# Minibinder design review: a SixA phosphatase family protein

## The starting design

The target is a SixA phosphatase family protein from Ilumatobacter: MGKSAEIYLIRHSKAGERRVWNGQDVDRPLSKTGWKQSQAVARRLSKKNITALYASPYVRCMQTLEPLGQLAGLPVQPEQRLFEDEPFEPVLALINEVEDGSVLCSHGDIIPAVINALVRRGMEVETPPDWGKASVWVLRRKGDRITRGKVWPPPVLSAKSTKK

The starting design is a 77-residue minibinder: NRRRRLFRRLRRLYRRLYRLVYPGSPPSVDDDDDDDDEEDVVNMFAAFIRMFPYSKSPRYRRLRRRFYRLYRRFRRQ

Backbone model:
């Protein structure tokens, strides 16, 4: 049995509201809250052995990984298999192909479908599921199988701290 | 307006179903930012419920059936 590895699957952080965006959706950027979420995610992931960053080519997905890219000294690589409104099965192939310590950023339609597919393939879920914007699924890969998954819920931002 | 009412009912059912699976844990799905995200959020509720197709109780099964009836109506809007 080979050495276990972690693959990270992230739903992009909060983007600006669709109703007020006049451009193409692919260009809709993160909100101020989304940038803060991305910075928090970056700080937590920077403590892990991060080796590669892949994002859906949508601006909001690329931006979600930018703070981590700067902390880790890694480029954010566009990856078309992570697109919104596309089949999820190519993402399963991507998860098996990427190196240990890879981070994949995608959309709200893709993340739950991939997690459900992994569960059907035997992944044990260690935490209550969460698909919120800026959630981070930590996937344990052994060989060509994803055996365990847990989720870090969206980060709690200090500007609106909640009761402890 | 009709779609928003359905969304609120689906969210309420999701929260009840969630608590039956994970008692004592609050649902952690964000309640979203605008109207365009409501379809994604509802599909996420459905994705959670799909992970637990087997009912633990008659109450879970009744709420699940009610959720899917409203979910179909929401998708038709």

All structures and binding effects here are computed estimates, not measurements.

The binder presents its second helix and the acidic loop before it. On the helix, Met44, Ala47, Phe48 and Met51 rest against the target's Pro129 and Trp131 region. In the loop, Asp30 and Asp33 form salt bridges with target Lys14 and Lys133, while Tyr22 lies on target Pro128 and Pro129. Each variant is compared with the reference, the best design up to that point.

## The acidic loop and helix 2

D30E + D35W is predicted to weaken binding. The longer Glu30 loses the salt bridge to target Lys14, and Trp35 finds no lasting partner. The binder shifts and Asp33 leaves target Lys133, so lost charge pairing may explain the decline.

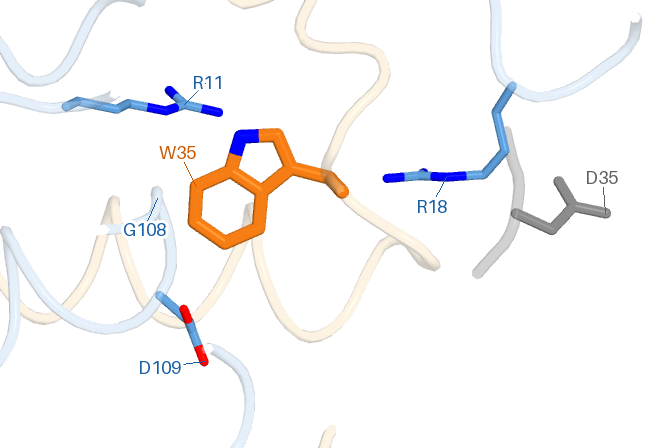
D35W near target Arg11, Arg18, Gly108 and Asp109, with the old binder overlaid on the new pose (old side chain gray, new orange, target blue). The close-ups each come from a single predicted structure, whose polar contacts are dashed; some don't hold up in repeat predictions, and the text doesn't count them.

The Y22I + D35E + A47I variant is expected to bind worse. Ile47 adds packing on target Pro112 but lacks Ala47's backbone hydrogen bond to Asn116, and Glu35's backbone bonds to target Arg18. Ile22 loses the tyrosine's contact with both target prolines, a plausible cost, though no mutation is tested alone.

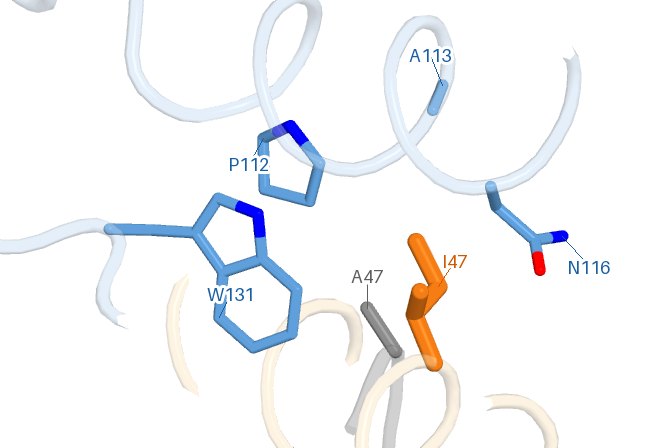
A47I beside target Pro112, Ala113, Asn116 and Trp131.

M44Q + Y71R is likely beneficial for binding and becomes the reference. Met44 only packed against target Arg11, Gly108 and Trp131. Gln44 stays on Trp131, hydrogen-bonds to it through the backbone, and also bonds to Arg11. An amide seems suited to this partly polar spot, although Arg71, which makes no stable contact, could contribute indirectly.

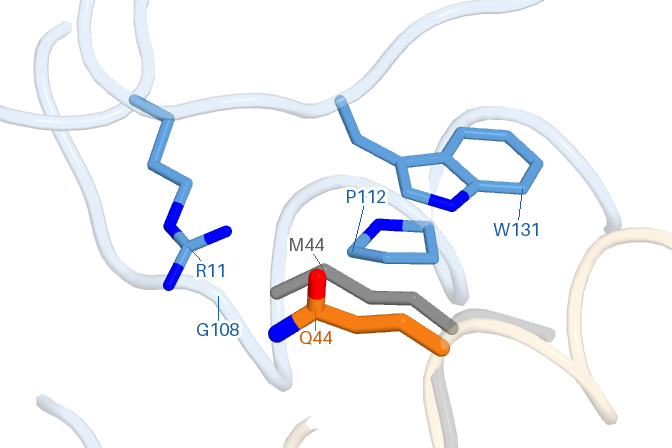
M44Q among target Arg11, Gly108, Pro112 and Trp131.

D30P + M51F strengthens predicted binding and is carried forward. Position 30 has no persistent contact in either design. Phe51 gives up a backbone hydrogen bond to target Asn116 but keeps Pro129 and Trp131 and reaches Val119 and Val125, suggesting that the ring fills this hydrophobic patch better. The pose shifts, pairing binder Asp40 with target Arg11 and bringing Phe52 onto Pro129.

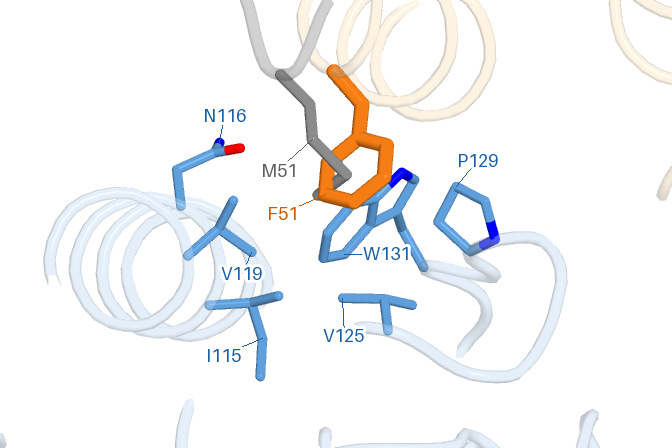
M51F among target Val119, Val125, Pro129 and Trp131.

## Helix 2 and the hydrophobic patch

The D31H + F51V variant is predicted to bind far worse, with no reliable placement on the target. Asp31 had no regular partner, so suspicion falls on Val51, probably too short to span the patch that phenylalanine covers.

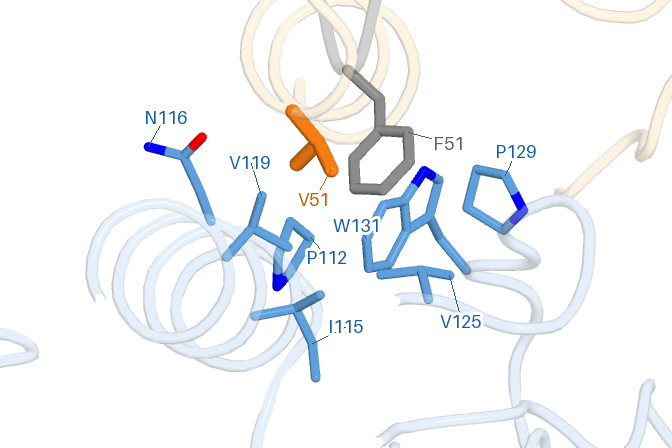
F51V with target Val119, Val125, Pro129 and Trp131.

D40P + F51P is likely very detrimental, and the bound arrangement becomes uncertain. It removes both the salt bridge to target Arg11 and the ring on the patch. Proline also lacks a backbone hydrogen-bond donor, so these mutations may distort helix 2.

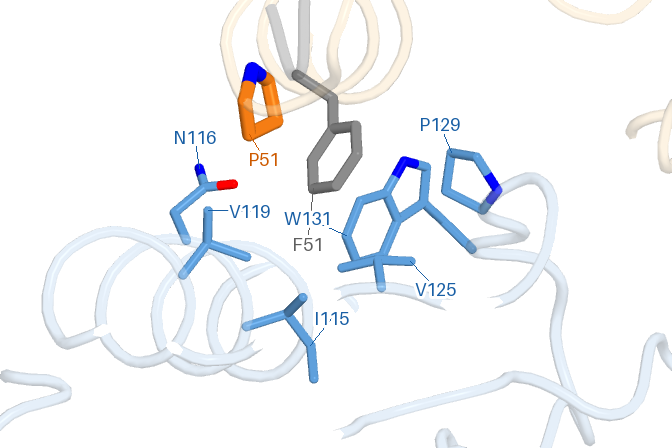
F51P with target Val119, Val125, Pro129 and Trp131.

Y22S + F48Y sharply weakens predicted binding, leaving no dependable model of the complex. Both original rings lie on target Pro129. Serine offers little packing surface, and tyrosine adds a hydroxyl that may lack a partner; either could be responsible.

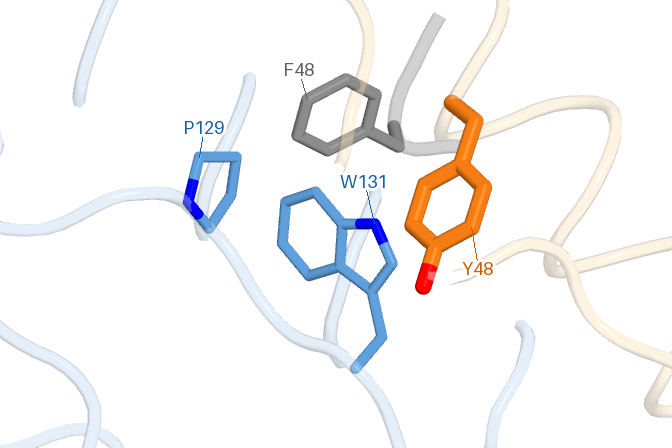
F48Y beside target Pro129 and Trp131.

The D40Q + F51W variant is expected to bind much worse and has no clear binding mode. Neutral Gln40 cannot keep the salt bridge to target Arg11, and tryptophan may be too bulky for Phe51's place. The pair does not separate these explanations.

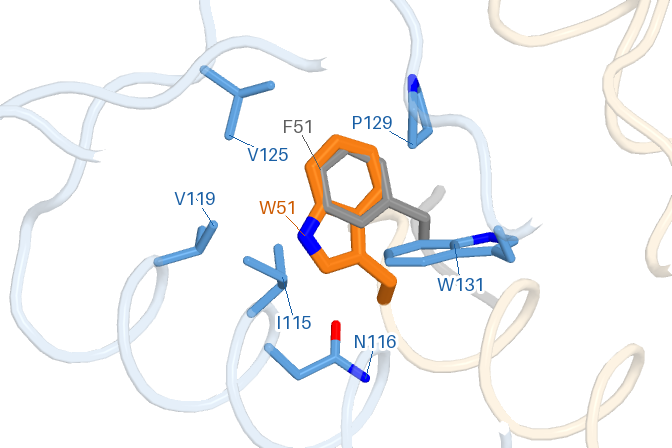
F51W with target Val119, Val125, Pro129 and Trp131.

## The charged edge and the face on Trp131

D34E + Q44R is likely highly detrimental to binding, with no trustworthy pose. Glu34 retains a negative charge at a position near target Glu17. Arg44 replaces an amide that packed on target Trp131 and bonded to Gly132's backbone, and its positive charge may be repelled by Arg11.

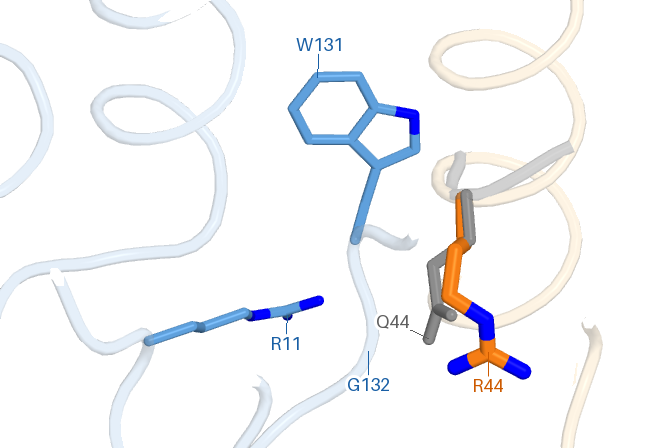
Q44R, overlaid on the earlier pose, near target Arg11, Trp131 and Gly132.

D40P + F48E greatly weakens predicted binding, and the binder has no well-defined position. Pro40 again removes the partner of target Arg11, while Glu48 puts a charge where a ring rested on nonpolar Pro129. Both are plausible liabilities.

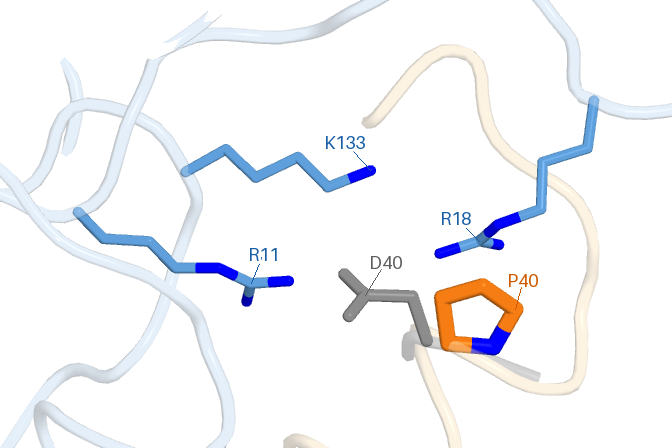
D40P, overlaid on the earlier pose, near target Arg11, Arg18 and Lys133.

The D34R + A47F variant is modelled as binding far worse, without a credible docked structure. Arg34 might complement target Glu17, but it also brings positive charge toward a largely basic surface. Ala47 sits against target Pro112 and Trp131, where phenylalanine may not fit.

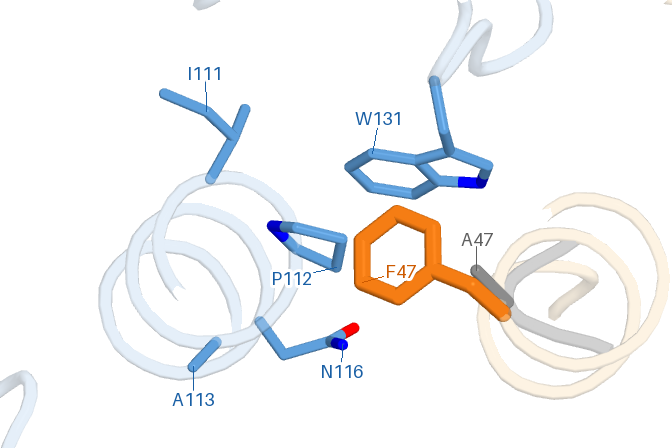
A47F, overlaid on the earlier pose, near target Pro112, Asn116 and Trp131.

E38R + E39D + V41F is likely beneficial and becomes the reference. None of these helix 2 positions holds a contact with the target before or after. Nearby, binder Asp34 gains a salt bridge to target Lys14 and Asp36 settles against Glu17. The effect appears indirect, perhaps through repositioning of the acidic stretch.

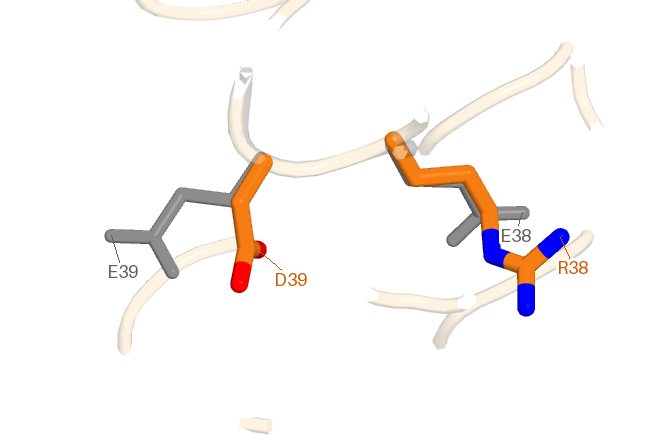
E38R and E39D, with no target residue close enough to draw.

## Helix 1, the loops and the central contacts

F7Y + P26E + K56D leaves predicted binding essentially unchanged, and the reference stays. Neither the old nor the new side chains engage the target consistently, which fits the neutral result.

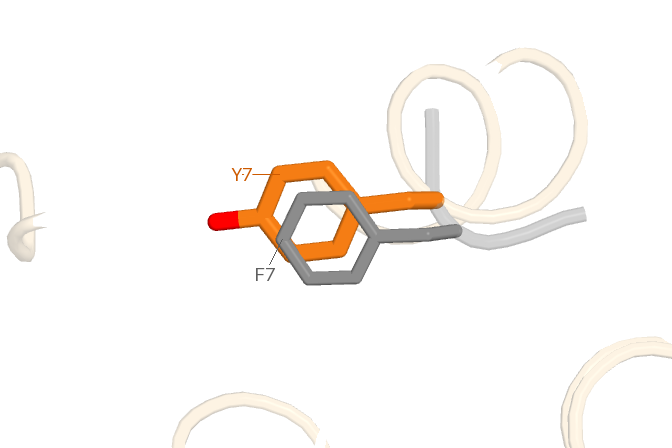
F7Y, with no target residue close enough to draw.

The Y22E + D34Q + Q44L variant is predicted to bind far worse, and its placement is unresolved. It replaces the ring on target Pro128 and Pro129 with a charge, removes the acid paired with Lys14, and makes the side chain on Trp131 nonpolar. Any of these could matter.

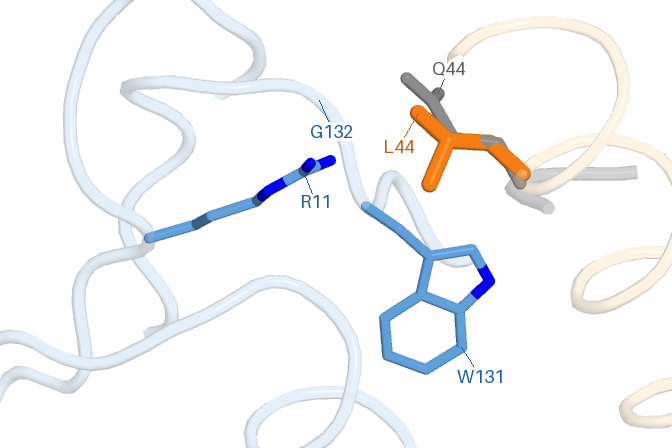
Q44L near target Arg11, Trp131 and Gly132.

Y22L + D34Y is likely detrimental to binding. Leu22 keeps target Pro128 but loses Pro129. Tyr34 still touches target Glu17 but gives up the Lys14 salt bridge, and binder Asp36 now brings its own negative charge near Glu17. Reduced packing and poorer charge pairing may both contribute.

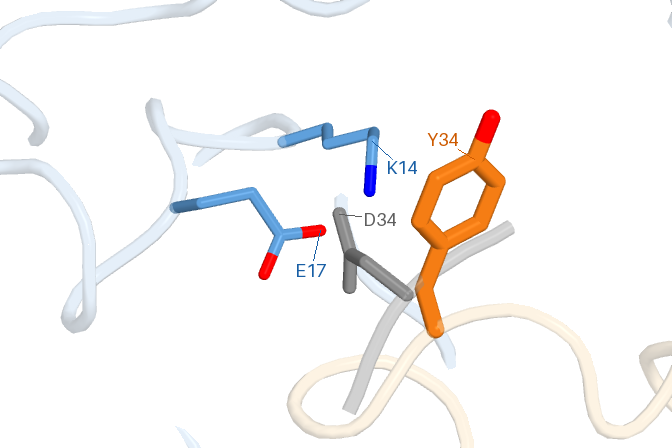
D34Y beside target Lys14 and Glu17.

Q44E + F51M weakens predicted binding. Glu44 stays on target Trp131 and forms a salt bridge with Arg11, but Met51 no longer reaches Val119. The pose shifts and new polar contacts appear elsewhere, apparently without compensating. This agrees with the earlier gain when phenylalanine replaced methionine, though neither comparison isolates position 51.

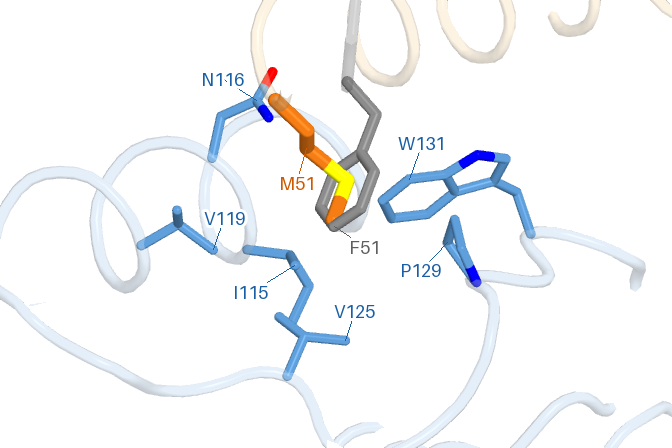
F51M among target Val119, Val125, Pro129 and Trp131.

The Y18F + F52N variant is expected to bind better and is kept. In helix 1, Tyr18 only grazed target Pro128, whereas Phe18 packs against it, perhaps sitting closer without the hydroxyl. Asn52 gives up Phe52's contact with target Pro129, and binder Ser28 gains a hydrogen bond to Asp130. The credit belongs to the pair.

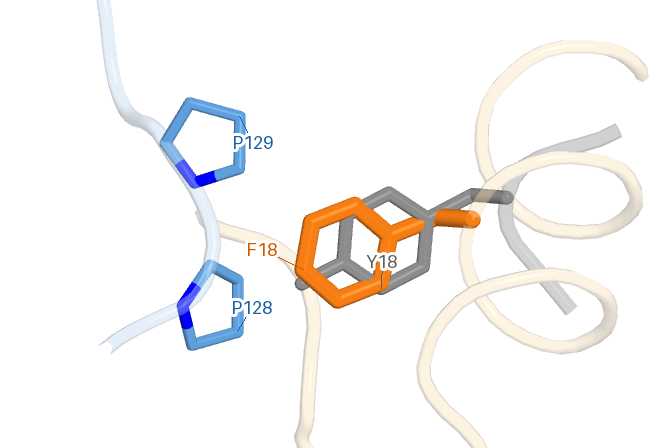
Y18F beside target Pro128 and Pro129.

## The final design and what the target wants

The best design overall combines Y18F + D30P + E38R + E39D + V41F + M44Q + M51F + F52N + Y71R: NRRRRLFRRLRRLYRRLFRLVYPGSPPSVPDDDDDDDRDDFVNQFAAFIRFNPYSKSPRYRRLRRRFYRLRRRFRRQ

It is predicted to bind far better than the start, with a confidently modelled interface.

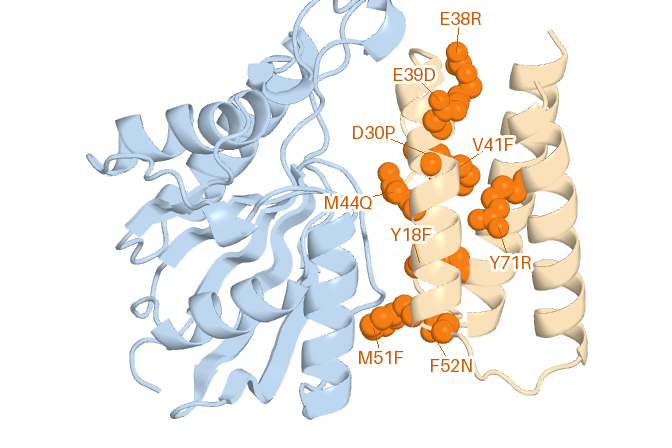
The final complex, with the target pale blue, the binder pale orange and side chains that differ from the start as orange spheres.

The predictions favor aromatic cover for the target's hydrophobic surface. Binder Phe51 spans Val119, Val125, Pro129 and Trp131, while Phe18, Tyr22 and Phe48 cover Pro128 and Pro129. Against Trp131, they favor small Ala47 and neutral, polar Gln44.

At the charged edge, they favor acids. In the final model, binder Asp40 pairs with target Arg11, Asp34 and Asp37 with Lys14, Asp36 with Arg18, and Asp35 with Arg19. Asp34 is worth keeping despite its proximity to target Glu17.

The predictions disfavor variants that replace Tyr22, Asp34, Asp40, Gln44, Phe48 or Phe51, enlarge Ala47, or put proline into helix 2. Every variant combines mutations, so these preferences are inferences, best supported where a position was varied repeatedly, as at 22, 34 and 51.